Interface edits in a minibinder against a Methanomicrobiales cupin 2 conserved barrel domain protein

Target cupin sequence: MYHKNNKDAFDKGVVFFSDIEIESDKKEWYEHPACKGVFLKDLVTGKDTDGRFSYHLVRVQKNCEVMDHDHETQWEFNRVIGGKGVFLMGDKEIVLAPGQTFVTPPKIHHTVSAYDDELSLLAVFIPALA

Starting minibinder sequence (91 residues): MKEDRIITQEELKEFVKEARKIFKKNGLPPPFKSLEKQSKDFPLTVRDLLNLIEAYIRQLFRLRKKYGFTKEELEEIKKSLEKTLEEIVNQ

In silico complex, binder last:
């Protein structure tokens, strides 16, 4: 039940700006170039924000993971919308579930893994990733 | 064991205590530092802990040259954690 409601809230809707609107269902999903089974949708990009931040939907398919990685310059904010998984960063370990939030500073390695269910995340990068 | 079963606070505390003994025996720092705090706001299932064990062992495998573990030693640690969880939830 919760997953079905969060699926619609996750993939659909409109991003409202002062002078434009961005429709989520008109943006294309693409696979992460380095992580099999990890898909992103760019809702707000650096072009929209003069490079200040970007905002993305992320899906991690069952039994896939965003491998141990870091971002050279970006802080990364993530909120779990659907599914379950595991987040590892240094000596921190968190079971991910809807409503959990994690923030990673630049240059800090972390992993995000999905197991039984596809994991759905809202991701913000500051400054913009794309 | 029923994997969608929610772990009680008492069972979780016992699991963390026993997991830390297993890690200490193997020369590793204590694991699962955030687990008890997380469980206060979000119930954890047996499946959640099994997935956490899997993720943690995969991380140790990636760091194995730092810690000096063989693949076989890591599998033994994984099995010990899984057996411990099973024993606790079947009490």
């Amino acid at each position: 039940m919760y997953h079905k409601n969060n699926k619609d809230a996750f993939d659909k809707g409109v991003v409202f700006f002062s002078d434009i609107e961005i429709e989520s269902d008109k943006k294309e999903w693409y696979e992460h170039p380095a992580c099999k089974g990890v898909f992103l949708k760019d809702l707000v990009t650096g072009k929209d924000t003069d490079g200040r931040f970007s905002y993305h939907l992320v899906r991690v398919q069952k039994n896939c993971e965003v491998m141990d990685h870091d971002h050279e310059t970006q802080w990364e904010f993530n909120r779990v919308i659907g599914g379950k998984g595991v987040f590892l960063m240094g000596d921190k370990e968190i079971v991910l579930a809807p409503g959990q939030t994690f923030v990673t500073p630049p240059k800090i390695h972390h992993t995000v893994s999905a197991y039984d269910d596809e994991l759905s995340l809202l991701a913000v990068f500051i400054p913009a990733l794309a | 064991m029923k994997e969608d079963r929610i772990i009680t606070q008492e069972e979780l505390k016992e699991f963390v205590k026993e997991a830390r003994k297993i890690f200490k025996k193997n020369g590793l720092p204590p694991p699962f530092k955030s687990l008890e705090k997380q469980s206060k706001d979000f119930p954890l299932t047996v499946r959640d802990l099994l997935n956490l064990i899997e993720a943690y062992i995969r991380q140790l495998f990636r760091l194995r040259k730092k810690y000096g573990f063989t693949k076989e030693e890591l599998e033994e640690i994984k099995k010990s954690l899984e057996k411990t969880l099973e024993e606790i939830v079947n009490q």

The site lay across target strands bearing the hydrophobic Val86, Leu88 and Val95, bordered by Tyr115, Lys84 and the acidic Glu65, Asp91, Glu93 and Asp116. The binder covered it with helix 3, helped by helix 2 and the adjoining loops. All structures and binding outcomes were computed rather than measured. Each trial edited the best design so far, termed the reference, and was compared with it.

1. L52A/R62Y versus the reference: the predicted advantage went to the reference. In binder helix 3, Leu52 had rested against target Glu93, and Arg62 had formed a salt bridge with target Glu65. The variant could not be placed reliably on the target, so its contacts offered no explanation.

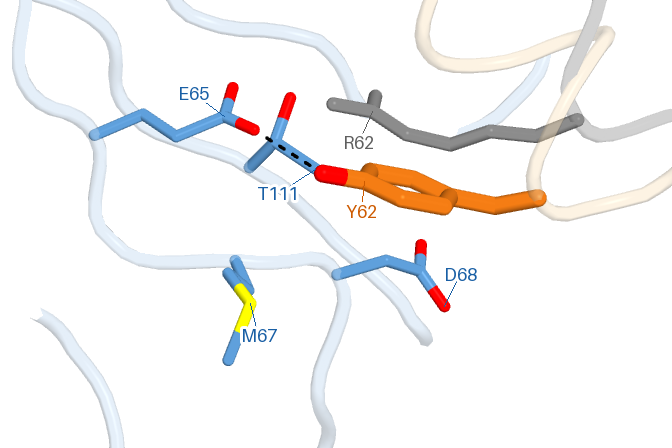
R62Y near target Glu65, Met67, Asp68 and Thr111, with the old side chain gray, the new one orange and target residues blue. These views use one predicted model apiece and draw its polar contacts as dashes; the text counts only contacts that most of the models share.

2. The model suggested that N51K/L52V raised affinity. In helix 3, Lys51 stayed against target Tyr115 and replaced a hydrogen bond to target Asp116 with a salt bridge. Binder Val52 retained target Glu93 and also reached Val86. Charge pairing or hydrophobic fit may have helped, but neither edit was tested alone. Both were carried forward.

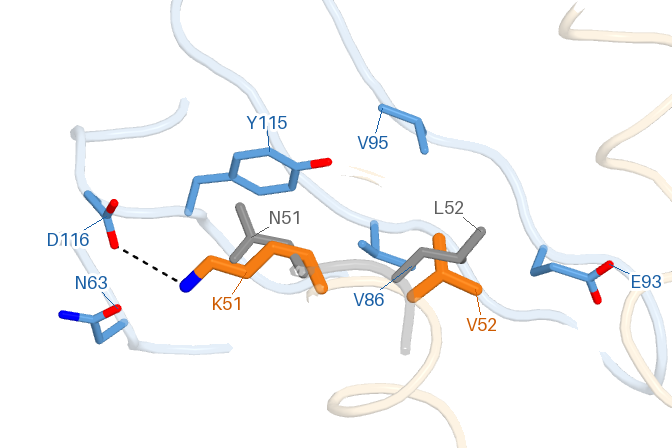
N51K/L52V with target Val86, Glu93, Tyr115 and Asp116.

3. For the binder carrying G27N/P31S, predicted association was favored over the reference. Neither residue at loop position 27 engaged the target steadily. In the same loop, Pro31 had only grazed target Glu93, whereas Ser31 hydrogen-bonded to it. Binder Ser34 gained a bond to that glutamate's backbone, while binder Lys33 released target Asp91 and Glu93. The loop may have settled more favorably, though neither edit was isolated. Both were kept.

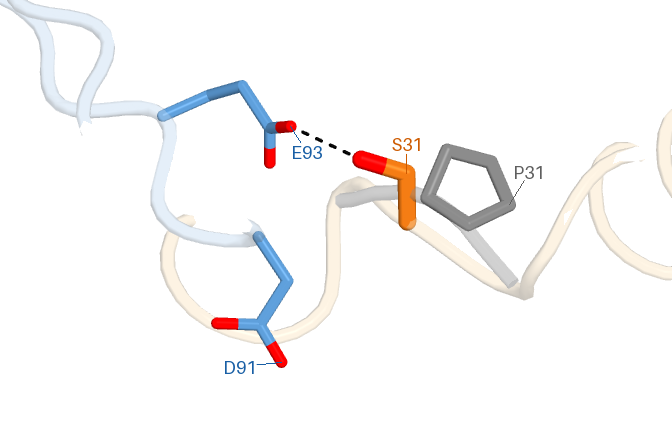
P31S with target Asp91 and Glu93.

4. D48M/R62N was predicted to weaken binding. In helix 3, Met48 preserved contact with target Val95 but lost the aspartate's salt bridge to target Lys84 and hydrogen bond to Tyr115. Binder Asn62 only brushed target Glu65. Removing two charge pairs together was a plausible cause.

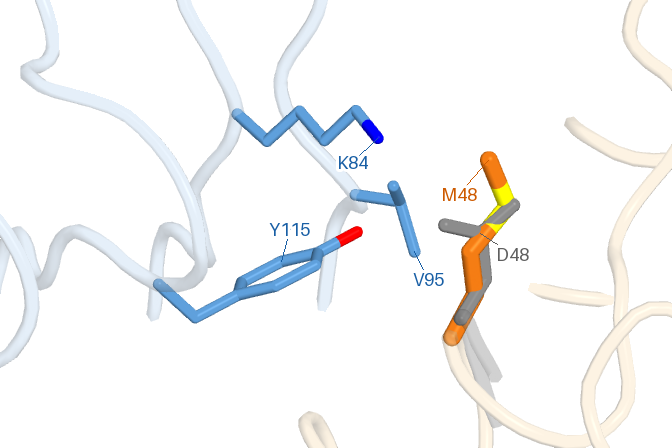
D48M with target Lys84, Val95 and Tyr115.

5. Y56R versus the reference: the predicted advantage went to the variant. Tyr56, in helix 3, had scarcely reached target Leu88 and Glu93. Arginine lay along target Glu93, formed a salt bridge with it and hydrogen-bonded to the backbone of target Gly90 and Lys92. Its positive charge and multiple donors probably suited this cluster of oxygen atoms. The variant became the reference.

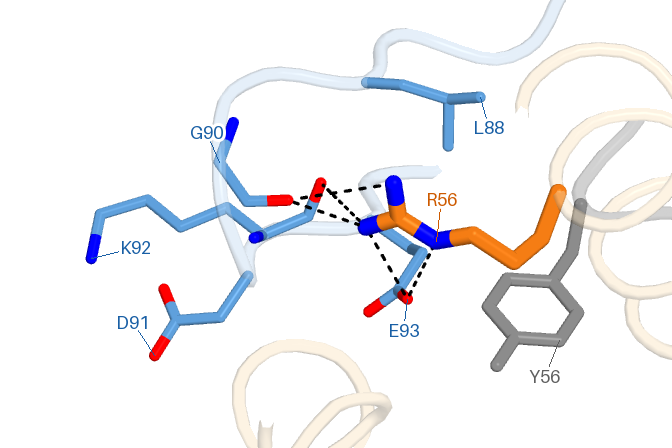
Y56R with target Leu88, Gly90, Lys92 and Glu93.

6. The model suggested that K2N/L63E left affinity about where it was. Binder loop position 2 made no lasting target contact either way. In helix 3, glutamate replaced the unengaged Leu63 and brought a like charge near target Asp68, without evident net cost. The reference was retained.

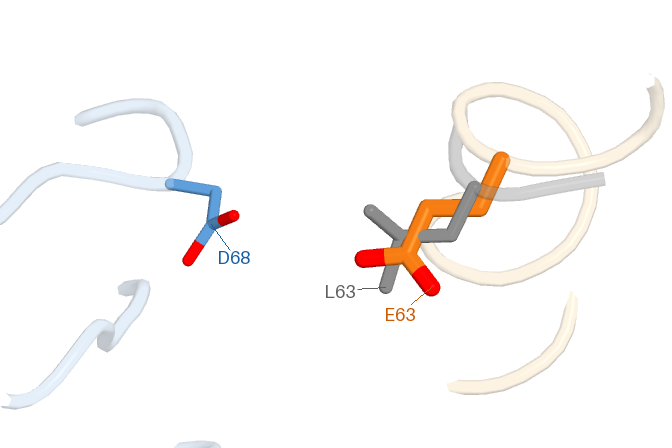
L63E with target Asp68.

7. With L63E alone, predicted association was on par with the reference. Binder Glu63 again approached target Asp68, while binder Lys51 regained a lapsed salt bridge to target Asp116 and binder Phe32 lost its packing against target Glu93. Any repulsion was apparently weak or offset. The edit was not kept.

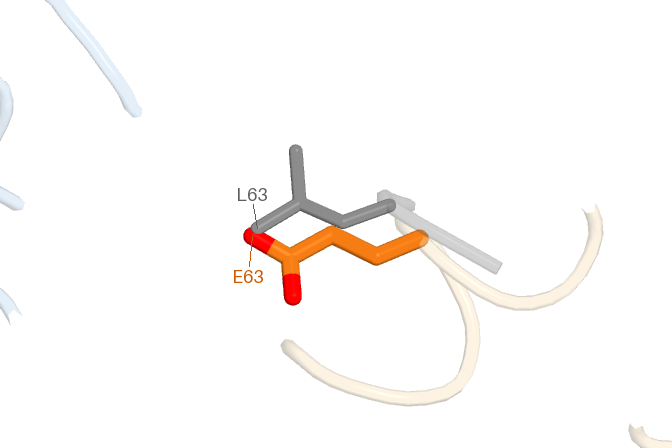
L63E, with no target residue close enough to be drawn.

8. V52N/R62T weakened modelled binding. In helix 3, Asn52 lost target Glu93 and set a polar amide against the hydrophobic target Val86. Binder Thr62 gave up the arginine's salt bridge to target Glu65 and its contact with Met67, and only skimmed target Asp68. Either edit could have been responsible.

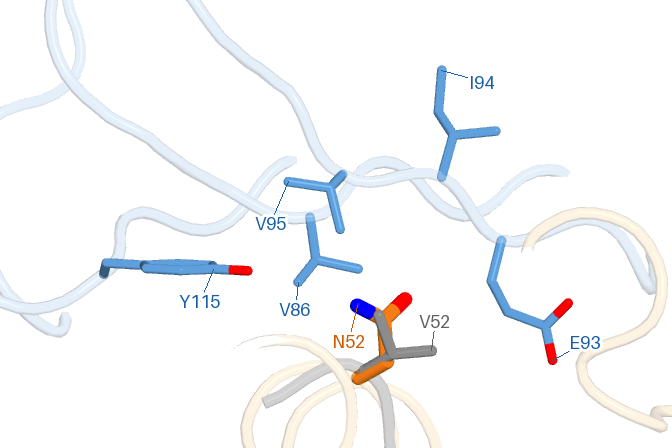
V52N with target Val86, Glu93 and Val95.

9. Q38F/R58E versus the reference: a large predicted advantage went to the reference. In helix 2, Phe38 kept contact with target Ile94 and Val95 and added Gln100, but could not reproduce the glutamine's hydrogen bond to the target Val95 backbone. In helix 3, charge reversal at position 58 abolished a salt bridge to target Glu65. The extra packing apparently failed to repay these polar losses.

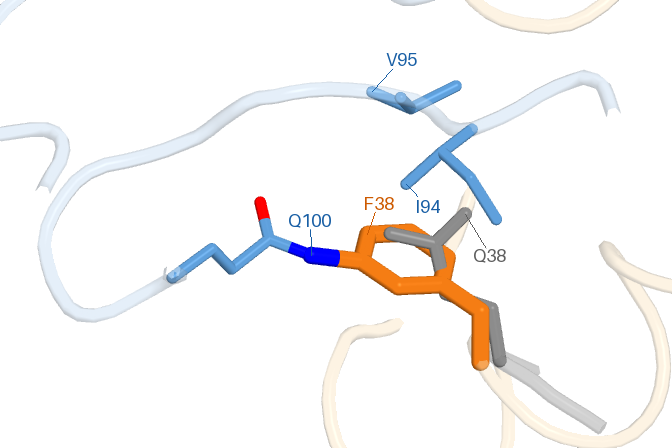
Q38F with target Ile94, Val95 and Gln100.

10. The model suggested that L35R/Q38S lowered affinity. In helix 2, Leu35 had leaned on target Glu93, whereas Arg35 merely grazed target Ile94. Binder Ser38, probably too short, lost the glutamine's hold on target Ile94 and Val95. Helix 2 thus seemed less well anchored to this strand.

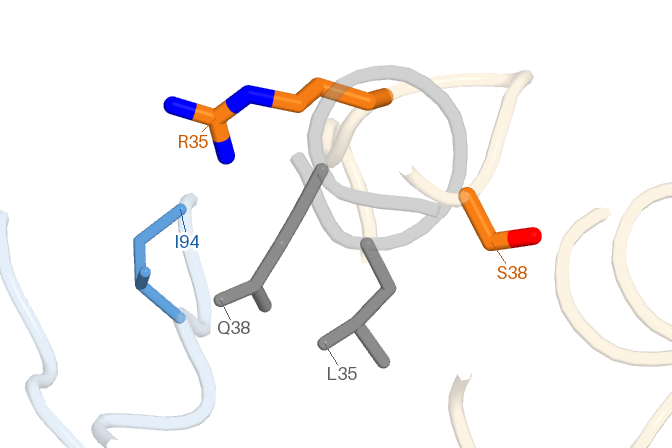
L35R/Q38S with target Ile94, the old binder superimposed on the new pose.

11. For the binder carrying D48Y/R56M, predicted association was strongly disfavored relative to the reference. In helix 3, Tyr48 spread over target Lys84, Gly85, Val95 and Tyr115 and bonded to the Gly85 backbone, but forfeited the aspartate's salt bridge and its hydrogen bond to target Tyr115. Binder Met56 met target Leu88 in place of the arginine's polar network. Added hydrophobic contact appeared a poor substitute for the two charged side chains.

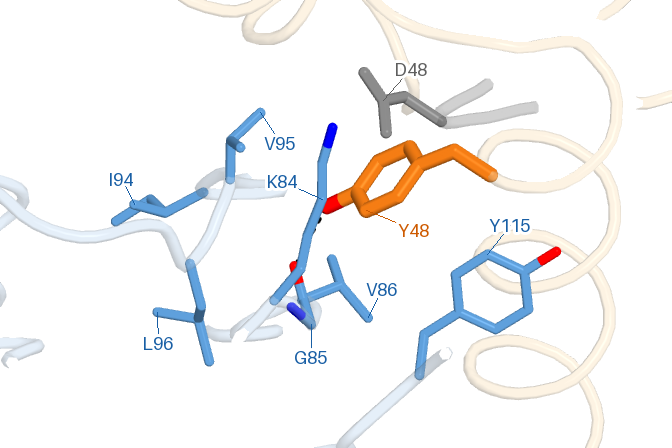
D48Y with target Lys84, Gly85, Val95 and Tyr115.

12. S31N/R62L left computed binding essentially unchanged. Binder loop residue 31 switched its hydrogen bond from target Glu93 to Asp91. In helix 3, Leu62 lost the bridge to target Glu65 but stayed against Met67, suggesting that this bridge was dispensable or compensated. Neither edit was kept.

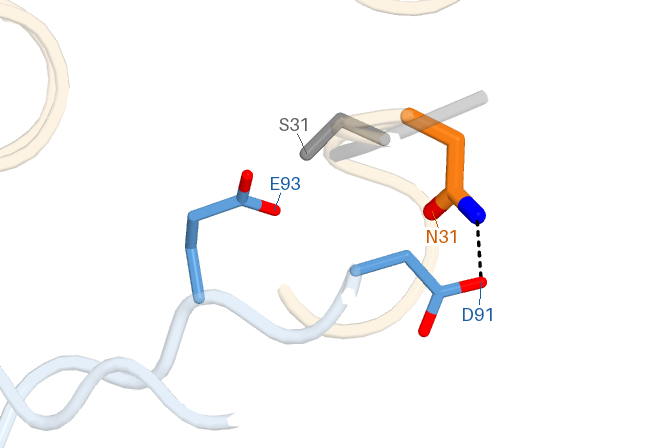
S31N with target Asp91 and Glu93.

13. E10K versus the reference: a predicted tie. Position 10, in helix 1, had no stable target contact with either charge, which probably explained the indifference. The reference stood.

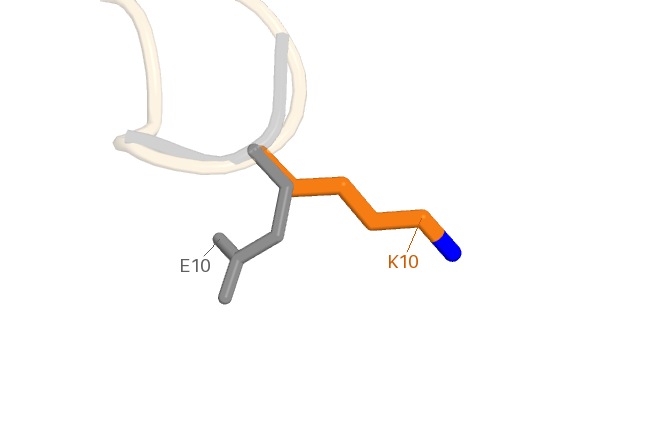
E10K, with no target residue near enough to be shown.

14. The model suggested that R47H/R62K left affinity roughly as before. In helix 3, His47 exchanged a salt bridge to target Asp116 for a hydrogen bond and added contact with target Tyr115. Binder Lys62 maintained the bridge to target Glu65 but lost Met67. Both acidic partners remained engaged, consistent with the tie. Neither edit was adopted.

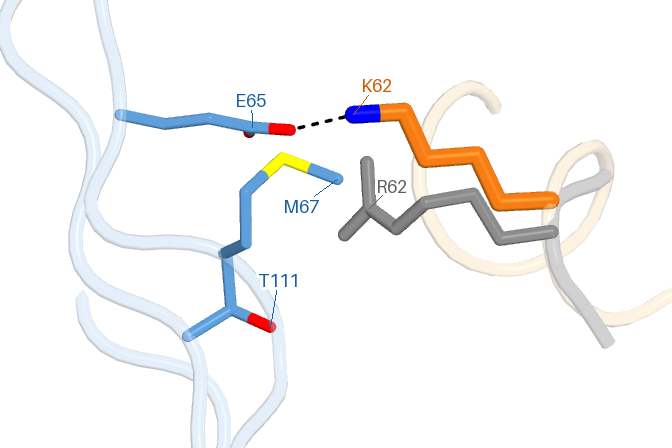
R62K with target Glu65, Met67 and Thr111.

15. With Q38P/R56L, predicted association was heavily disfavored relative to the reference. Binder Pro38 lost target Ile94 and Val95 and, lacking a backbone NH, may also have distorted helix 2. In helix 3, Leu56 touched target Leu88 and Glu93 but supplied none of the arginine's polar bonds. The two effects could not be separated.

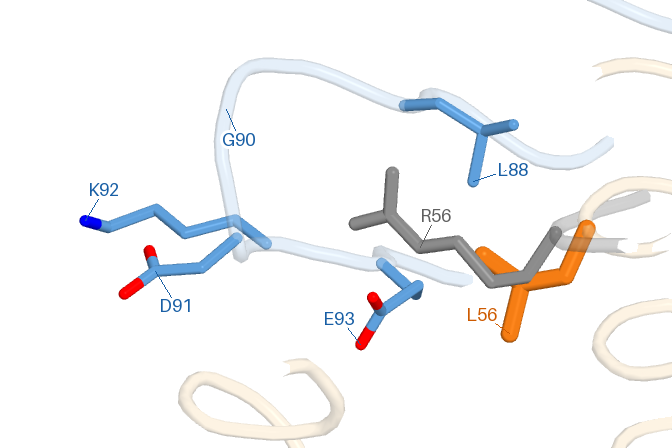
R56L with target Leu88, Gly90, Lys92 and Glu93.

16. S34N/K51I was predicted to leave binding about the same. In helix 2, Asn34 kept target Lys92 and added Ile94, but lost the bond to the target Glu93 backbone. In helix 3, Ile51 kept target Tyr115 and reached Val86, which binder Val52 relinquished. Gains and losses seemed to balance, and the reference was retained.

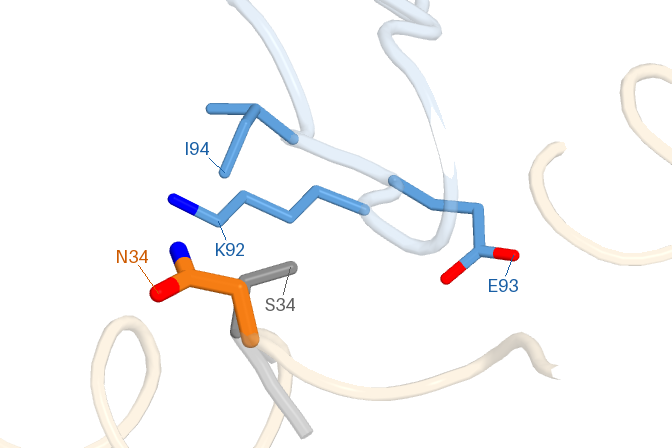
S34N with target Lys92, Glu93 and Ile94.

The best design arose in trial 5 and carried G27N/P31S/N51K/L52V/Y56R. Its predicted binding was far better than that of the start, and its interface was modelled with confidence.

Final sequence: MKEDRIITQEELKEFVKEARKIFKKNNLPPSFKSLEKQSKDFPLTVRDLLKVIEARIRQLFRLRKKYGFTKEELEEIKKSLEKTLEEIVNQ

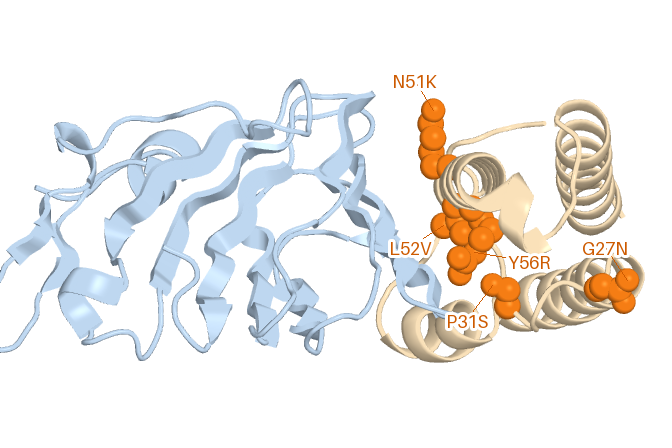
The final complex, with the target pale blue, the binder pale orange and side chains differing from the start as orange spheres.

Overall, the predictions favored a binder that covered target Val86, Leu88 and Val95 while satisfying the surrounding charges and backbone groups. The clearest preference was for binder Arg56, facing target Glu93, the only gain traced to a single edit. Paired edits supported binder Gln38 for bonding to the target Val95 backbone, Asp48 opposite target Lys84, Arg58 opposite target Glu65, a compact hydrophobic Val52 and a small hydrogen-bonding residue at 31. Binder position 51 accepted lysine or isoleucine against target Tyr115, position 47 arginine or histidine, and position 62 arginine, lysine or leucine. The predictions disfavored designs with a short polar residue or tyrosine at 62, or alanine or asparagine at 52. The largest predicted losses came when two of the polar anchors at binder positions 38, 48, 56 and 58 were removed together, even where the replacements added packing.